Substitutions in a minibinder against a PglD N-terminal domain-containing protein

The target was a PglD N-terminal domain-containing protein from Bacteroidota.

Target sequence: MKTLAIIGSGTLGLQMAHYAIADKHYDKVVFIDDFATEKEKNGYPIIGKTTEVEKLYKQGFLEELIIGIGYKHLEVKKELYDFFLGKIPFGKIIHSSCWVDPTSVIEEGCFIYPCCVLDANVIIKANTILNLNCTIAHDTVIGNHSFLSPRIAVAGFVTIGELCFLGINATIIDNINIAKQTQIGGGAVVIQSIKKNGLYVGNPAKFIR

Starting binder: SLAELTEGMTEKAAIKFLRQYAKDNDLKLDIIPYLDDDDGSPRVLARTTDPDGKQHFYLFAVEDDNN

Folding the sequences together gives this model.
Amino acid sequence: MKTLAIIGSGTLGLQMAHYAIADKHYDKVVFIDDFATEKEKNGYPIIGKTTEVEKLYKQGFLEELIIGIGYKHLEVKKELYDFFLGKIPFGKIIHSSCWVDPTSVIEEGCFIYPCCVLDANVIIKANTILNLNCTIAHDTVIGNHSFLSPRIAVAGFVTIGELCFLGINATIIDNINIAKQTQIGGGAVVIQSIKKNGLYVGNPAKFIR
Amino acid sequence: SLAELTEGMTEKAAIKFLRQYAKDNDLKLDIIPYLDDDDGSPRVLARTTDPDGKQHFYLFAVEDDNN
Repeated sequence: MKTLAIIGSGTLGLQMAHYAIADKHYDKVVFIDDFATEKEKNGYPIIGKTTEVEKLYKQGFLEELIIGIGYKHLEVKKELYDFFLGKIPFGKIIHSSCWVDPTSVIEEGCFIYPCCVLDANVIIKANTILNLNCTIAHDTVIGNHSFLSPRIAVAGFVTIGELCFLGINATIIDNINIAKQTQIGGGAVVIQSIKKNGLYVGNPAKFIR
Repeated sequence: SLAELTEGMTEKAAIKFLRQYAKDNDLKLDIIPYLDDDDGSPRVLARTTDPDGKQHFYLFAVEDDNN
């Protein structure tokens, strides 16, 4: 029996639970939530708080961990990842509808939604989320603790730094480097590398703040 | 627990309390204020590091600093 524990029982955590079970990645899902007063959500028990995760792991109540904190606070998602790294194995949820070239690597703690396409020599770094129908072309690296919204198109030889958020339907051309902690607005088209972190919007994407 | 000691505090009050607590206990303190993804309720992640390098972290609900 393989049990996934999800930190956070909000909307994102519930989606992780749904795909973990419905797409047959895990036999059982449990939640870790420091704020919920409920004893369960959607039939998945809430078994403790983040301070109890190591104890619960040692007792056999969970085998792998994943972090269900969304894009507005990627720094918190990173802090929780860093704290548990090396103590609790991280899981993965890579939807079976995805095409993932055999040369590509998806690191631990990642959640890849249905219908993503990962080309040759792609690396998805740890604790990263690719939402519905993202297309990642060859030799591209998506940095740790990042969140790609639905329908992101990334060309080849792109490097996206850690803690990046890409808004729905954004497009990144080839040979682009994007600095860590960059936010790309929905529908934006990035046509040159981004060295200064902050918010970029529009076609072509331009710095806002 | 630190979560119990900060119960009912505003974000500013909780951070001030945690800084004094860390000073009084010879702890390094790192603090990240944040919001719940769904309803936007204010929260704090606090990480302490004791002199031996051992870390603990705590997640708190806090009150809005505005009325």

All structures and changes in binding were predicted by a computational model, and none was measured.

The first mutant carried L45P, in the binder's second strand, where leucine rested against target E79. The model rated it far less likely to bind than the starting design and could not place it reliably on the target. Proline lacks a backbone NH and restricts the chain's shape, so it probably disrupted the strand.

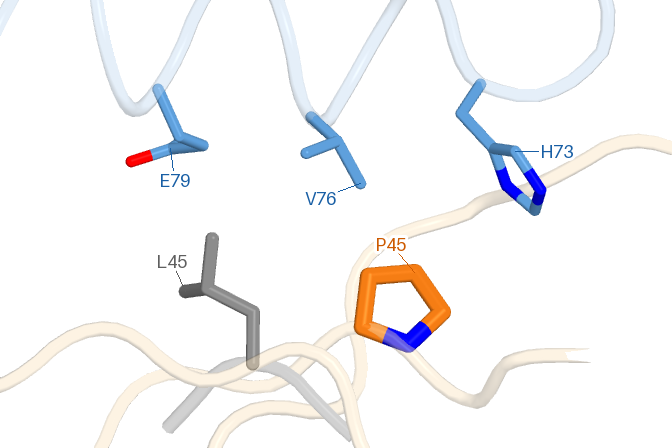
L45P beside target H73, V76 and E79, with the old side chain in gray, the new one in orange and target residues in blue. Here and below, any dashes link polar atoms that lie close in one sampled model; only those that persist from model to model count as bonds in the text.

L35K changed a first-strand leucine that lay against target H73 and hydrogen-bonded to it through the backbone. Predicted binding became more likely, and this mutant became the running best. Lysine kept the backbone bond without the packing, suggesting that the leucine side chain was dispensable and a polar one suited the spot.

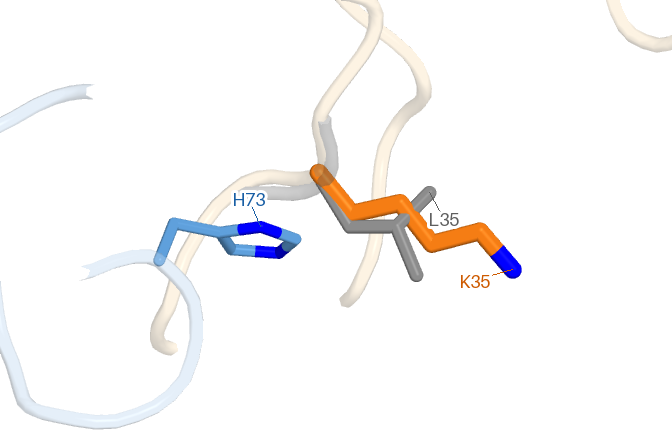
L35K beside target H73.

D38H replaced a loop aspartate that touched target T11 and hydrogen-bonded to its backbone and side chain. Compared with the running best, binding was computed to be far less likely. No dependable bound arrangement emerged, perhaps because a bulkier, mostly neutral ring could not reproduce the carboxylate's hydrogen bonds.

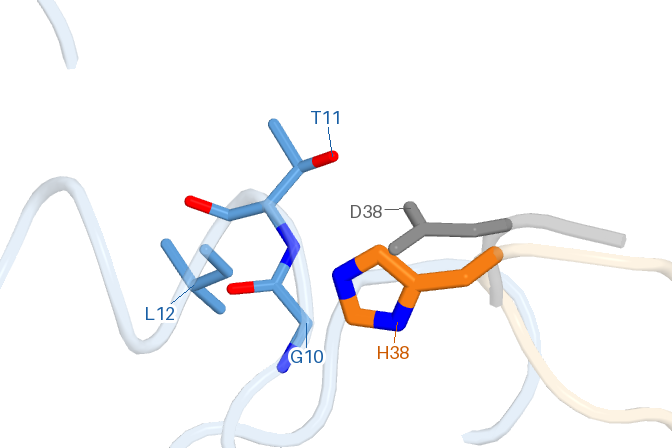
D38H overlaid on the earlier design's pose, with target G10, T11 and L12.

In the third strand, Y58E replaced a tyrosine that only grazed target T51. By the model, this mutant was more likely to bind, and the substitution was carried forward. Glutamate also made little contact with that threonine, but binder L59 gained packing against target T50. The benefit may have been indirect, through the way the strand settled.

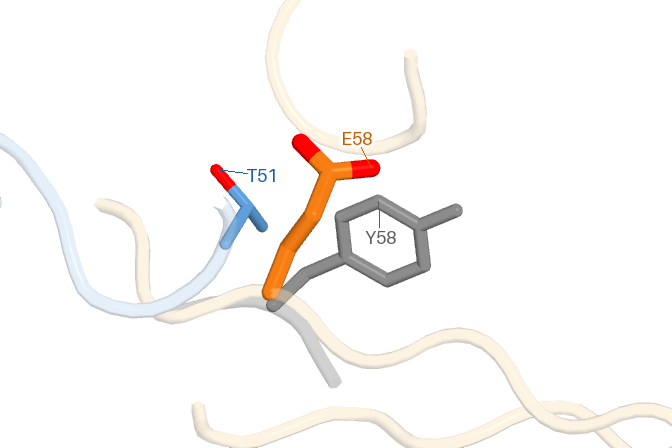
Y58E beside target T51.

L45R returned to the second-strand leucine, which now contacted target V76 and E79. The predicted likelihood of binding fell steeply, and the binder's placement became uncertain. Although arginine could in principle pair with the target's glutamate, its long, charged side chain probably fitted poorly where compact leucine had packed.

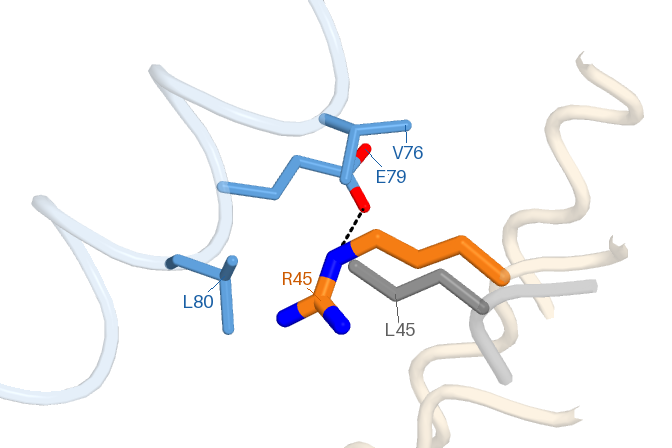
L45R with target V76, E79 and L80.

F57I altered a third-strand phenylalanine nestled against target L80 and F83. The model judged binding more likely, so isoleucine joined K35 and E58 in the running best. It retained both partners, while binder L45 gained packing against target L80 and binder E58 against target T51. The smaller side chain may have let the sheet sit closer, though binder D30 also came near the like-charged target E79.

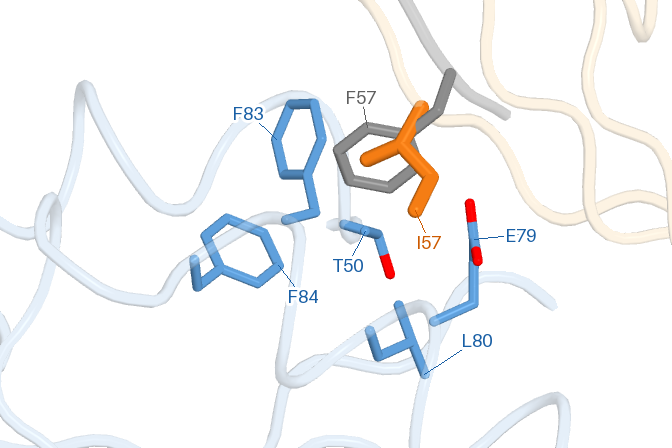
F57I with target T50, E79, L80, F83 and F84.

I57L then swapped that isoleucine, still against target L80 and F83, for its isomer. The modelled chance of binding was about the same, and isoleucine stayed. Leucine touched the same residues, so either shape seemed acceptable. Elsewhere, binder D30 was no longer close to target E79 and binder R47 lost its packing against target F83, changes that may have offset each other.

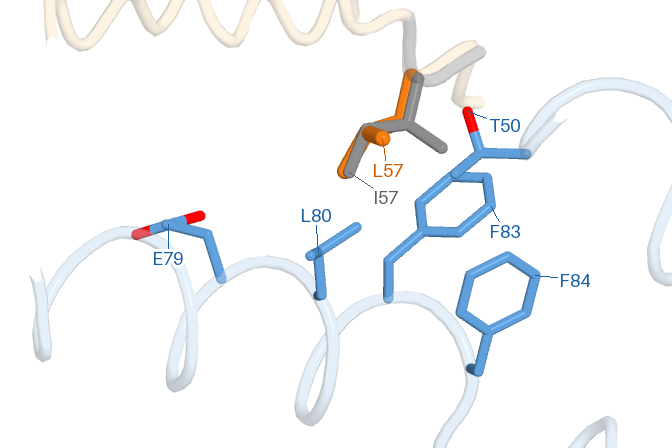
I57L with target T50, E79, L80, F83 and F84.

Q55S shortened a third-strand glutamine that leaned on target F83. This mutant was predicted to be about as likely to bind and was not retained. Serine merely brushed target F83 and K87, while binder H56 gained packing against target T51. Either the glutamine contact mattered little or the new one compensated.

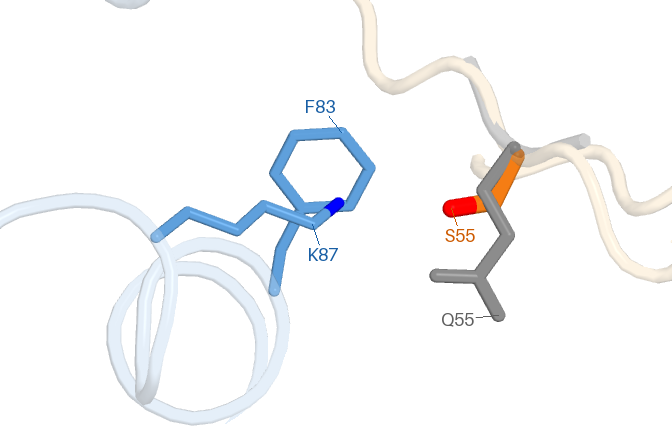
Q55S with target F83 and K87.

Next along the strand, H56T replaced a histidine in only glancing contact with target T51 and F83. The computed likelihood of binding hardly moved, and histidine was kept. Threonine just reached target F83, consistent with a peripheral position that contributed little.

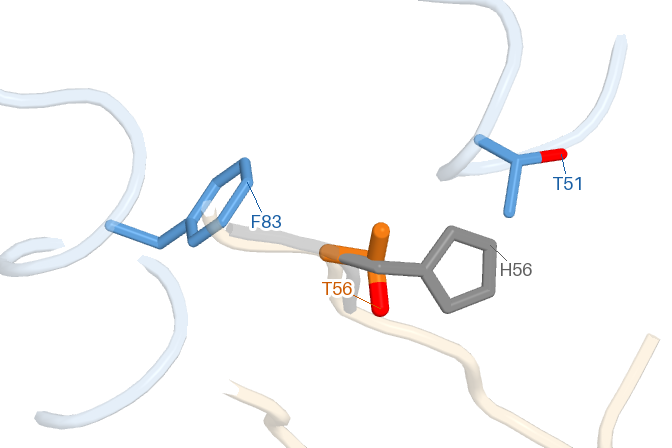
H56T with target T51 and F83.

Y34S removed a first-strand aromatic ring that lay against target H73 and V76. Binding was much less likely, according to the model. Serine hydrogen-bonded to target H73, and binder K35 gained packing there, but binder I32 lost contact with target V76 and binder L59 with target D34 and T50. The new bond apparently could not replace the ring's support for the wider interface.

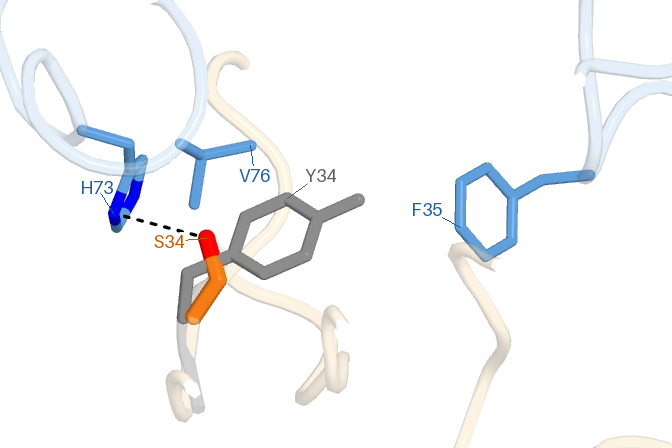
Y34S with target F35, H73 and V76.

R43I changed a second-strand arginine that rested on target F35. The prediction made this mutant less likely to bind than the running best. Isoleucine still met the ring, but packing was lost between binder L45 and target V76, and between binder L59 and target L80. A short, branched side chain may have seated the sheet less well than flexible arginine.

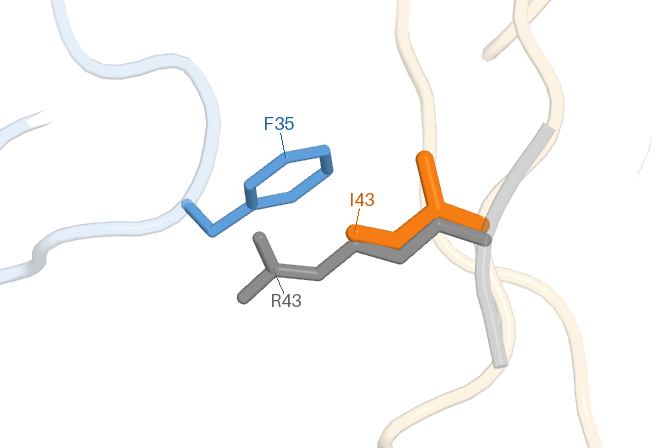
R43I beside target F35.

In the loop, D37L replaced an aspartate hydrogen-bonded to the backbone of target G70. The model found the mutant far less likely to bind. Leucine lay against target Y71 and K72 instead, and binder D30 was no longer near target E79. Neither change seemed to repay the loss of a hydrogen bond that a hydrocarbon side chain could not make.

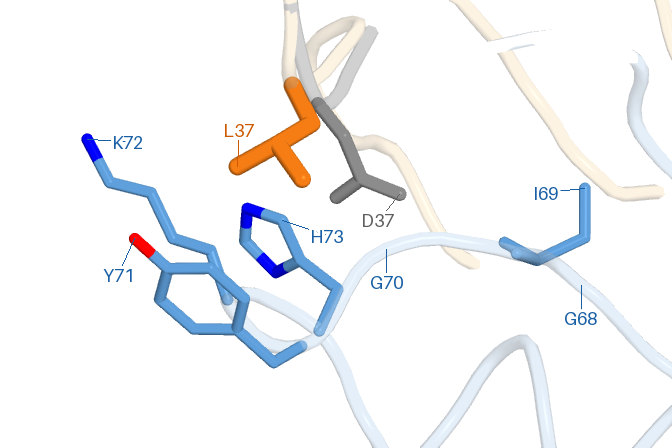
D37L with target residues G68 through H73.

A61M enlarged a third-strand alanine that sat against target F35. The modelled chance of binding dropped. Methionine touched the same ring, so the contacts did not explain the result, although crowding was possible.

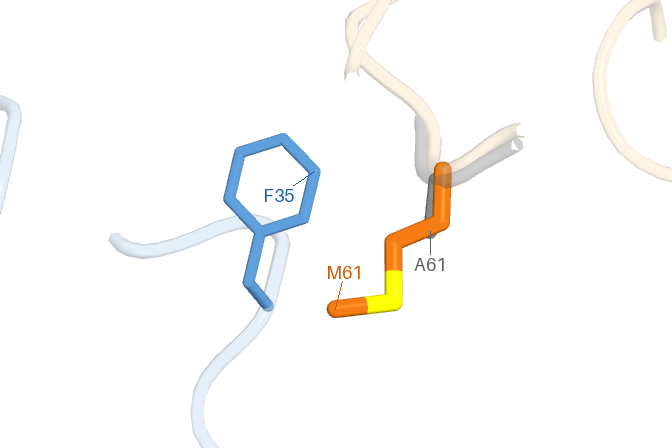
A61M beside target F35.

D52K reversed the charge of a loop residue that had no lasting contact with the target. Predicted binding remained about as likely, and aspartate stayed. Lysine found no steady partner either, which probably explained why the charge mattered so little.

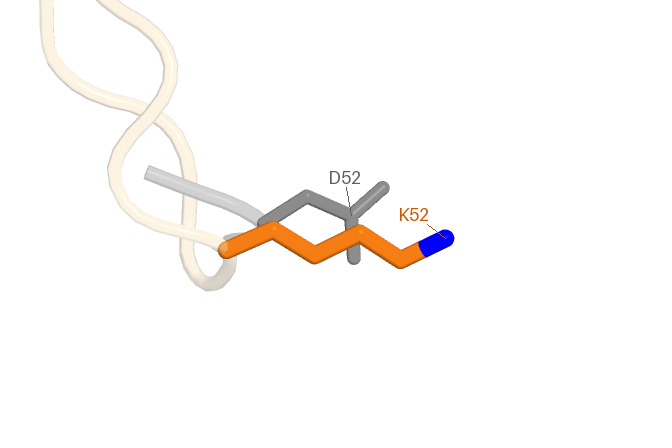
D52K, with no target residue close enough to be drawn.

Y34L put leucine in place of the first-strand tyrosine that contacted target H73 and V76. By the model, the mutant was far less likely to bind. Leucine kept both partners, but the binder shifted: its D37 and D38 lost their hydrogen bonds to the backbones of target G70 and T11, respectively, and its D30 moved away from target E79. Together with Y34S, this suggested that tyrosine's size and shape positioned the binder in a way that neither a small polar residue nor an aliphatic one could.

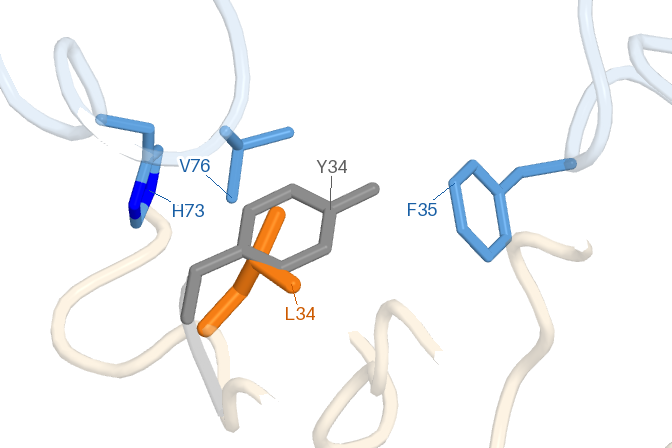
Y34L with target F35, H73 and V76.

The best design overall combined L35K, Y58E and F57I. Its interface was predicted with confidence, and the model rated it far more likely to bind than the starting design.

Final binder: SLAELTEGMTEKAAIKFLRQYAKDNDLKLDIIPYKDDDDGSPRVLARTTDPDGKQHIELFAVEDDNN

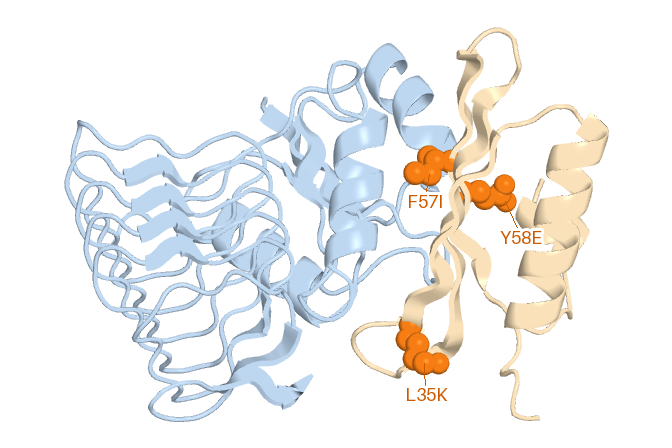
The whole final complex, with the target in pale blue, the binder in pale orange and side chains that differ from the start as orange spheres.

Against this target, the predictions favored a closely packed sheet beside a hydrogen-bonding loop. In the loop, they preferred aspartates at binder positions 37 and 38, bonded to target G70 and T11. On the sheet, they preferred tyrosine at 34 against target H73 and V76, leucine at 45 against target V76, E79 and L80, and isoleucine or leucine over phenylalanine at 57, against target L80 and F83. Around target F35, arginine at binder position 43 and alanine at 61 did better than their replacements. Lysine at 35 and glutamate at 58 were favored over the binder's original, more hydrophobic residues. Binder I32 and L59 also supplied packing, and binder R47 formed a salt bridge with target E79, but these were never varied.

The changes to avoid, by the model, were histidine or leucine in place of binder D38 or D37, respectively, serine or leucine at 34, proline or arginine at 45 and, less severely, isoleucine at 43 or methionine at 61. Binder positions 52, 55 and 56 tolerated the substitutions tried, with no clear predicted gain.